# Shaping a nanobody against a leucine-rich repeat variant

The target is a leucine-rich repeat variant from Gordonia: MITSLSEYESLLNSDDLEDRHRVARDSAPAEVWLRIISEVPEYRAFVVQNKTLPLDVLRILAQDVDRDVRFTVAMRRAAAKDETIARLLASDSDAGVRAALAKNPKLDQTVLQQLARDEDEWVRECAQDSLARRAQSSS

The starting nanobody is: QVQLQESGGGLVQPGGSLRLSCAASGDVSRIYSMGWYRQSPGKQRELVATIHPDGSTDHVYSVKGRFTISRENAKNAWYLQMNSLKPEDTGVYYCHALLTKGVHSWGQGTQVTVSS

Folding the sequences together gives this model.
């Protein structure tokens, strides 16, 4: 478990591959993650790749200025299951982020149906494909 | 200072396979995670797959079970094995690395065309 911003920085900037392994795999208390992403926004690109993030952290990252950070959140199953995060990402200005959300297998069907009526043809296609796959799986 | 070079693209029939390779050179100790993106005609660039420092992966749902990302750390190389290719997989494929300090490095792209 990572216990502080200074520990996170030490692990991230280490030339030891095991330390970078810990950055990718280790959990941390929510308050530690929140401090990292607020005090050093440059670290958000690494933080978002960690699959142990609590929802409070994912909600902030879902609003990040970097579309690739938001895109990565859209791929998280936990993020798509959260109503607040799903609504934020479904209204994202970037069609790629909305398309990524439409492909997420845990996305609520109501939000997915909204994306099937999206202004962007690619987003509509992704959502319609996802609806079709779910219909096939339930039969 | 990190240079990425793709290889392995080409023309293949539906159902076929290709293996993309990416070789990294320069200040390779800065590489945190490695990946592949693609851009199909008329669409925005999308992530295809990422391999993280701990060996875990993320991939877009549409390639699940068909594409496999892997790496050879000793060679500073990573690969995308693409099986059961479909016409919708057609696009320019870019290798990608996330470097320290949040810097992104990109290859020049290699064309993959799936057509009968």
């Amino acid at each position: 478990m990572i216990t502080s911003l200074s520990e996170y920085e030490s692990l991230l900037n280490s030339d030891d591959l095991e330390d970078r392994h810990r950055v990718a795999r280790d959990s941390a208390p929510a308050e530690v993650w929140l401090r990292i992403i607020s005090e050093v926004p440059e670290y958000r690109a690494f933080v978002v790749q960690n699959k142990t993030l609590p929802l409070d952290v994912l909600r902030i990252l879902a609003q990040d200025v970097d579309r690739d950070v938001r895109f990565t959140v859209a791929m998280r199953r936990a993020a798509a299951k959260d109503e607040t995060i799903a609504r934020l990402l479904a209204s994202d200005s970037d069609a790629g982020v909305r398309a990524a959300l439409a492909k997420n297998p845990k996305l609520d069907q109501t939000v997915l149906q909204q994306l099937a009526r999206d202004e962007d043809e690619w987003v509509r296609e992704c959502a319609q494909d996802s609806l079709a796959r779910r219909a096939q799986s339930s039969s | 200072q990190v240079q990425l070079q793709e290889s392995g693209g080409g023309l293949v029939q539906p159902g076929g396979s290709l293996r993309l390779s990416c070789a990294a050179s320069g200040d390779v100790s800065r590489i945190y995670s490695m990946g592949w993106y693609r851009q199909s005609p008329g669409k925005q660039r999308e992530l295809v797959a990422t391999i993280h420092p701990d060996g875990s992966t993320d991939h877009v749902y549409s390639v699940k079970g068909r594409f496999t990302i892997s790496r050879e750390n000793a060679k500073n190389a990573w690969y995308l094995q693409m099986n059961s290719l479909k016409p919708e997989d057609t696009g320019v494929y870019y290798c990608h690395a996330l470097l320290t300090k949040g810097v992104h490095s990109w290859g020049q792209g290699t064309q993959v065309t799936v057509s009968s």

The site is mostly helical. The binder's CDR1 and CDR2 loops meet target Arg20, Gln49 and their surroundings, CDR3 rests against target Ala45 and Phe46, and the framework covers target Phe71, Met75 and Trp122. Numbering is sequential along each chain.

Each variant mutates the parent, the best binder so far, and is compared with it. All structures and binding effects here are computed rather than measured.

## Around target Phe46 and Gln49

Problem: Would Gly102 to Ile strengthen the binder's grip?

Solution: No, the predicted grip weakens. In CDR3, glycine only grazes target Glu42 and Phe46, while isoleucine packs against both and Tyr43. A branched, greasy side chain may suit this partly charged patch poorly despite the added contact.

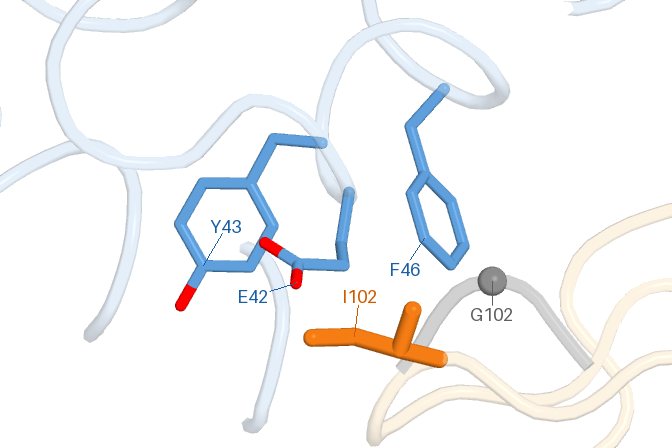
Gly102 to Ile, with the old side chain gray, the new one orange, and target Glu42, Tyr43 and Phe46 blue. In every panel, a dashed line is a polar contact in that particular model; the description keeps to bonds found in a majority of the models.

Problem: Does binding survive Leu98 to Gly intact?

Solution: No, predicted binding weakens sharply. This CDR3 leucine rests on target Ala45 and Phe46, and glycine presumably leaves that hydrophobic patch uncovered, although the variant cannot be placed reliably on the target.

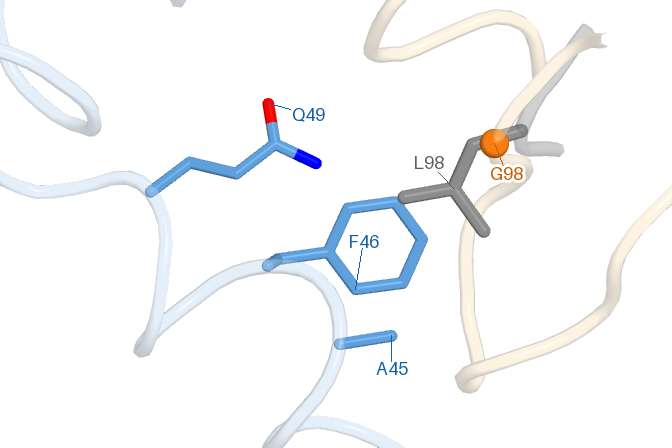
Leu98 to Gly, with target Ala45, Phe46 and Gln49.

Problem: Does the Ser33 to Asp variant hold on as well as its parent?

Solution: No, it is expected to hold far less well. This CDR1 serine hydrogen-bonds to target Gln49, which aspartate hardly contacts. The spot seems to suit a small, neutral hydroxyl.

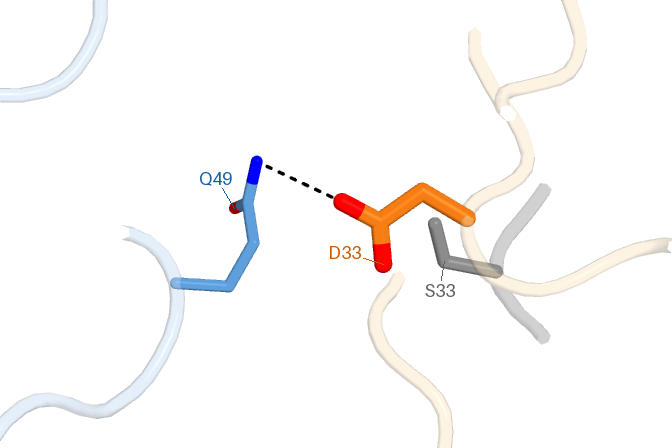
Ser33 to Asp, with target Gln49.

## CDR1 and CDR2, from target Arg20 to Gln49

Problem: Would Arg30 to Gly strengthen the grip?

Solution: Yes, predicted binding strengthens, and Gly30 joins the parent. Either residue at this CDR1 position merely brushes target Arg20, so contacts do not explain the gain. Removing a positive charge near that arginine, or freeing the loop backbone, may help.

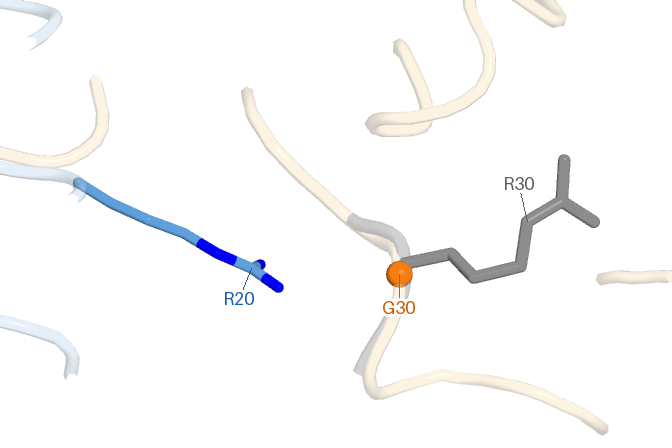
Arg30 to Gly, with target Arg20.

Problem: Does binding survive Pro53 to Leu intact?

Solution: No, modelled binding falls steeply. The CDR2 proline lies against target Arg20 and Ala24 and makes a backbone hydrogen bond to target His21. Leucine yields no dependable bound structure, suggesting that the compact ring shapes the loop to fit.

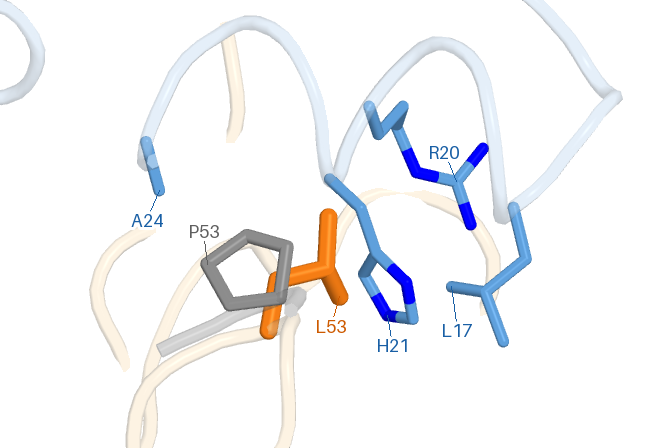
Pro53 to Leu, with target Leu17, Arg20, His21 and Ala24.

Problem: Does the Ser33 to Arg variant hold on as well as before?

Solution: No, its predicted hold is much poorer. Arginine replaces the hydroxyl that bonds to target Gln49, and no convincing arrangement of the complex emerges. Like aspartate, it may bring too much bulk or charge.

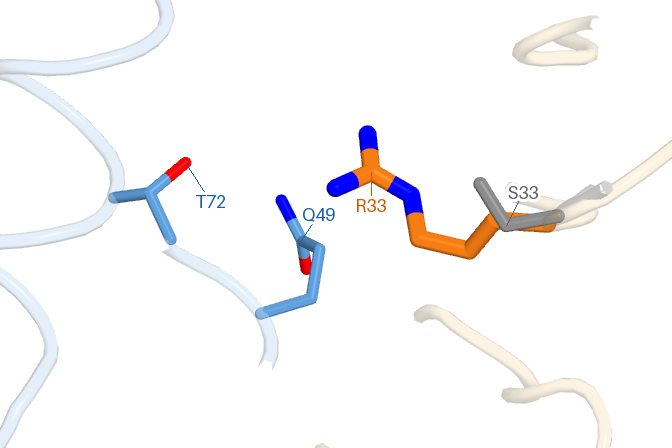
Ser33 to Arg, with target Gln49 and Thr72.

## Against target Phe46

Problem: Would Gly102 to Gln tighten the grip?

Solution: Yes, computed binding improves, and Gln102 is carried forward. Glycine only skims target Phe46, whereas glutamine packs against it and target Glu42. Binder Pro53 also gains packing on target His21. Unlike isoleucine, glutamine has a polar tip, which probably suits the acidic neighbor.

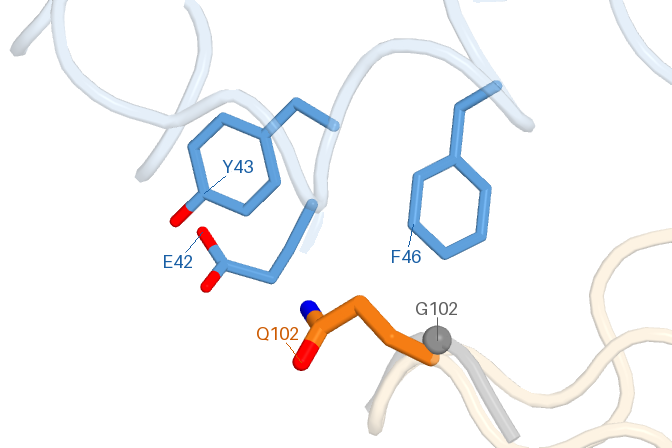
Gly102 to Gln, with target Glu42, Tyr43 and Phe46.

Problem: Does binding survive Tyr32 to Phe intact?

Solution: No, it is predicted to weaken. The CDR1 ring still meets target Leu12, Val23 and Phe46, and adds Gln49. Binder Glu46 loses its salt bridge to target Lys103, while binder Asp54 gains one to target Arg25. The hydroxyl appears useful, though these mixed changes do not show why.

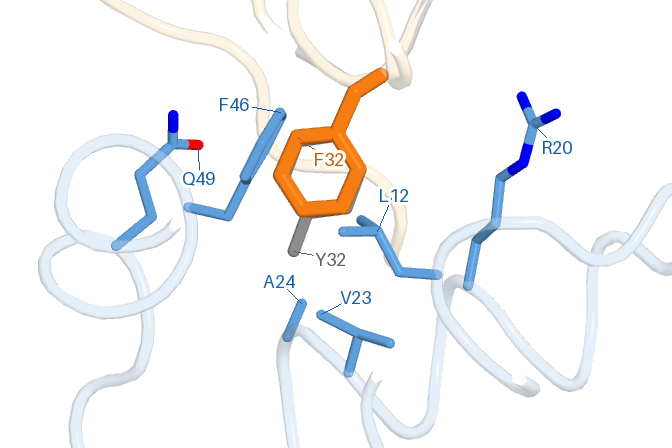
Tyr32 to Phe, with target Leu12, Val23, Phe46 and Gln49.

## Along target Arg20 to Arg25

Problem: Does the Asp54 to Leu variant hold on as well as its parent?

Solution: No, its modelled hold is far weaker. Leucine keeps this CDR2 position's contacts with target His21 and Ala24 and adds Arg25. However, binder Ile31 loses its backbone bond to target Arg20, and binder Pro53 stops packing on target Arg20 and His21. Greasy bulk may unsettle the loops along this basic stretch.

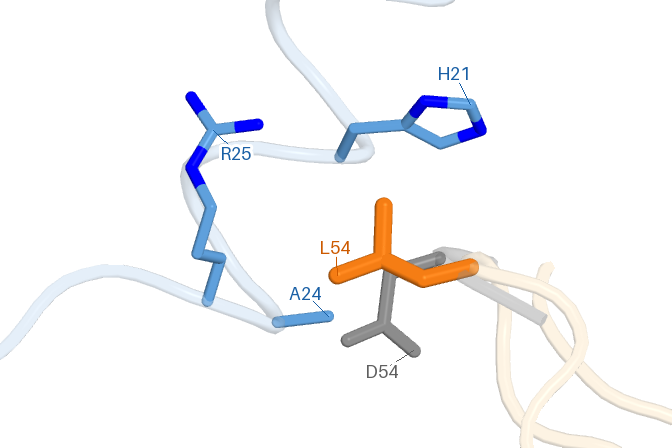
Asp54 to Leu, with target His21, Ala24 and Arg25.

Problem: Would Ile31 to Thr strengthen the grip?

Solution: No, predicted binding stays roughly where it was, and the parent keeps isoleucine. Both residues bond to target Arg20 through the CDR1 backbone, which may explain the tolerance despite some contacts shifting elsewhere.

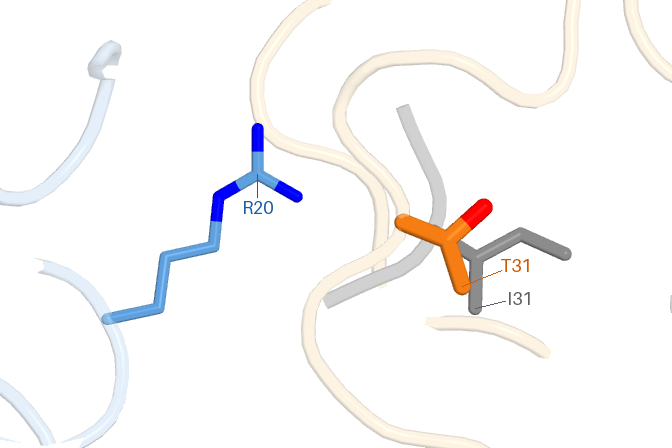
Ile31 to Thr, with target Arg20.

Problem: Does binding survive Gly30 to Arg intact?

Solution: No, computed binding drops sharply. Position 30 still only grazes target Arg20, but binder Tyr61 loses its hydrogen bond to the backbone of target Met75 and its packing on target Asn104. Local contacts offer no explanation, though the reversal supports the earlier preference for glycine.

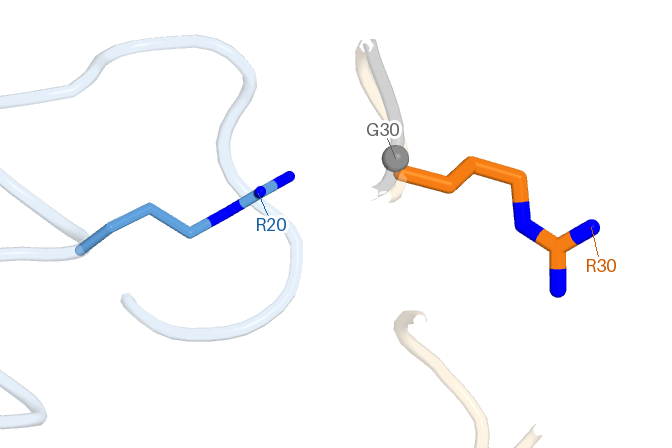
Gly30 to Arg, with target Arg20.

## The hydrophobic patch and the CDR2 flank

Problem: Does the Leu98 to Met variant hold on as well as before?

Solution: No, it is predicted to hold much less well. Methionine also packs against target Ala45 and Phe46, but CDR2 loses contacts with target His21, Ala24 and Lys51. Leucine's branched shape may seat the whole binder better.

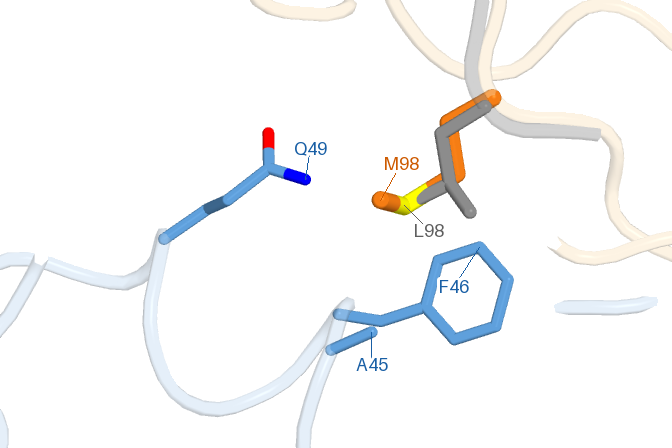
Leu98 to Met, with target Ala45, Phe46 and Gln49.

Problem: Would Tyr32 to Trp strengthen the grip?

Solution: No, the modelled grip weakens greatly. Tryptophan retains target Leu12, Val23 and Phe46 and reaches Arg20, while binder Pro53 loses packing on target His21. Together with the phenylalanine variant, this suggests that tyrosine's size and hydroxyl suit the spot.

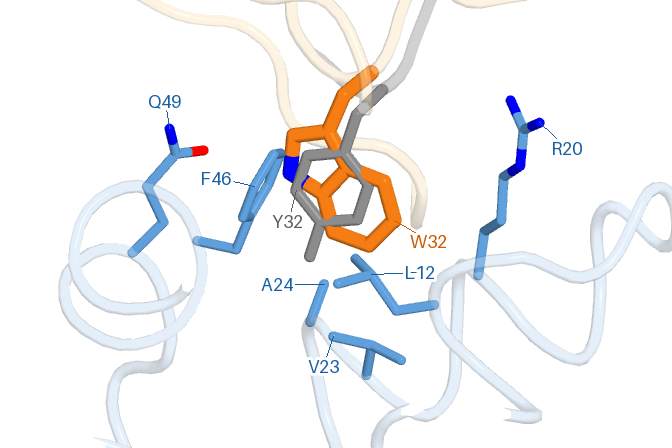
Tyr32 to Trp, with target Leu12, Arg20, Val23 and Phe46.

Problem: Does binding survive Thr57 to Trp intact?

Solution: Yes, predicted binding is about the same, and the parent keeps threonine. The CDR2 backbone bonds to target Lys51 with either side chain. Binder Gln44 gains packing on target Asp94, Ala95 and Gly96, perhaps offsetting the lost hydrogen bond between binder His52 and target Gln49.

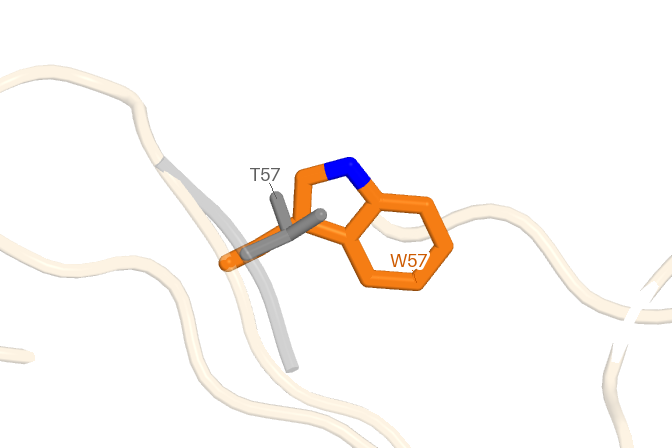
Thr57 to Trp, with no target residue near enough to draw.

Problem: Does the Leu98 to Phe variant hold on as well as its parent?

Solution: No, its computed hold is far poorer. Phenylalanine keeps the contact with target Ala45 but loses target Phe46. Alongside glycine and methionine, it suggests that this position depends on exact shape as well as hydrophobicity.

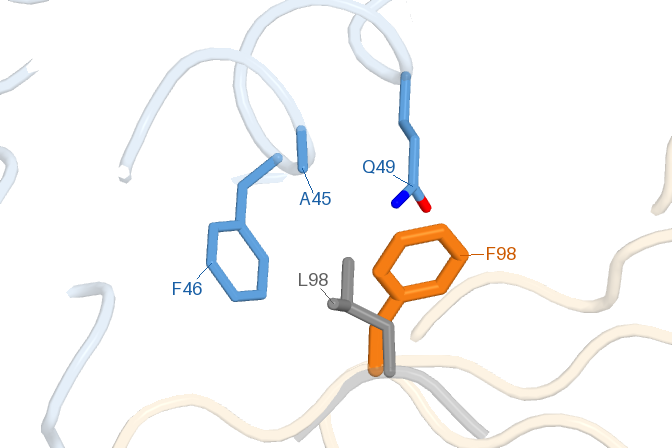
Leu98 to Phe, with target Ala45, Phe46 and Gln49.

## CDR2 beside target Gln49

Problem: Would His52 to Val tighten the grip?

Solution: Yes, predicted binding strengthens, and Val52 enters the parent. Histidine packs against and hydrogen-bonds to target Gln49. Valine gives up the bond but nestles against target Ala24 and Gln49. New hydrogen bonds join binder Tyr32 to the backbone of target Ala24 and binder Ser62 to target Lys103, so the smaller side chain may allow closer seating.

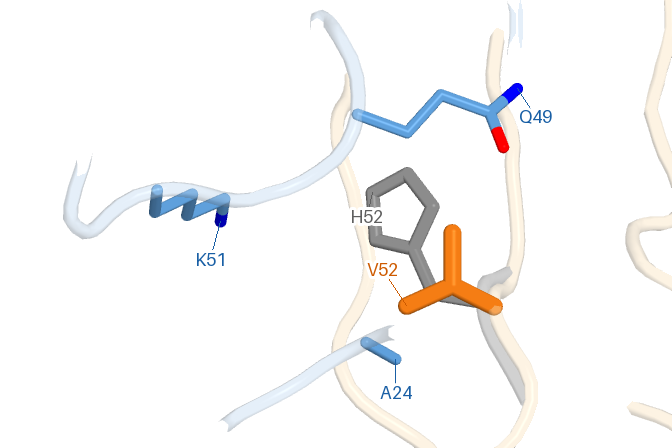
His52 to Val, with target Ala24, Gln49 and Lys51.

Problem: Does binding survive Val52 to Asn intact?

Solution: No, it is expected to weaken greatly. Asparagine gives up valine's packing and only brushes target Gln49 and Lys51, while binder Tyr32 loses its bond to target Ala24. Small size alone seems insufficient without a nonpolar surface.

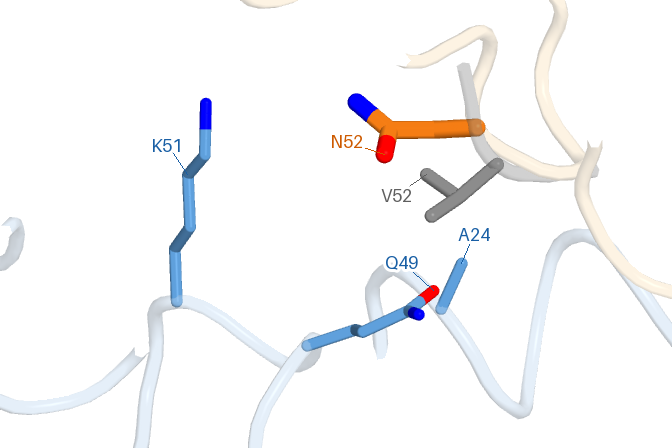
Val52 to Asn, with target Ala24, Gln49 and Lys51.

## CDR3 beside target Glu42

Problem: Does the Gln102 to Arg variant hold on as well as before?

Solution: Yes, it is predicted to hold about as well, and glutamine stays. Both side chains lie against target Glu42, Tyr43 and Phe46, consistent with a preference for a flexible chain with a polar end.

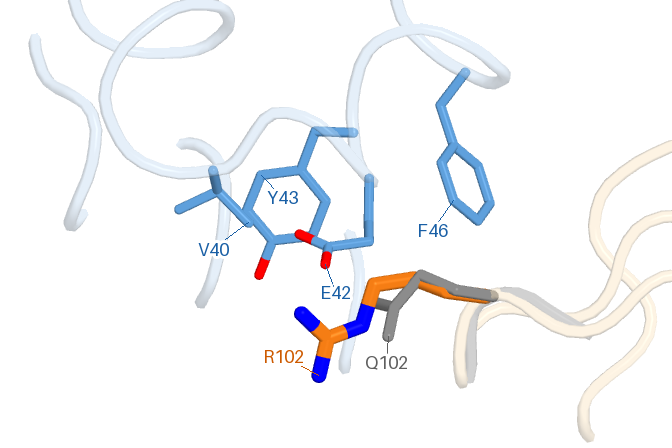
Gln102 to Arg, with target Val40, Glu42, Tyr43 and Phe46.

## The whole interface

The best design combines Arg30 to Gly, His52 to Val and Gly102 to Gln. It is predicted to bind far better than the starting nanobody, with a confidently modelled interface.

Its sequence is: QVQLQESGGGLVQPGGSLRLSCAASGDVSGIYSMGWYRQSPGKQRELVATIVPDGSTDHVYSVKGRFTISRENAKNAWYLQMNSLKPEDTGVYYCHALLTKQVHSWGQGTQVTVSS

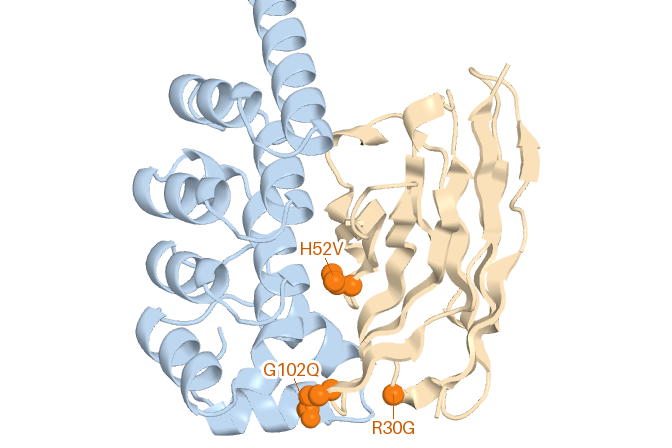
The final complex, with the target pale blue, the binder pale orange and the mutated side chains as orange spheres.

In the model, the framework supplies a broad base. Binder Glu46 and Leu47 cover target Phe71, and binder Arg45 and Glu46 form salt bridges with target Asp68 and Lys103, respectively. No variant tests these positions.

In the binder's loops, the predictions favor Tyr32 and Leu98 against target Phe46, a small hydroxyl at 33 for target Gln49, and Pro53 and Asp54 along the target's basic helix. They also favor glycine over arginine at 30, compact nonpolar valine at 52, and a long polar side chain at 102. Positions 31 and 57, which bond through their backbones, tolerate the mutations tried.

The predictions argue against charge or bulk at 33, asparagine at 52, leucine at 53 or 54, isoleucine at 102, and even similar-looking replacements at 32 and 98. Added contact alone is a poor guide: they favor side chains that fit their own spot while leaving the neighboring loops seated.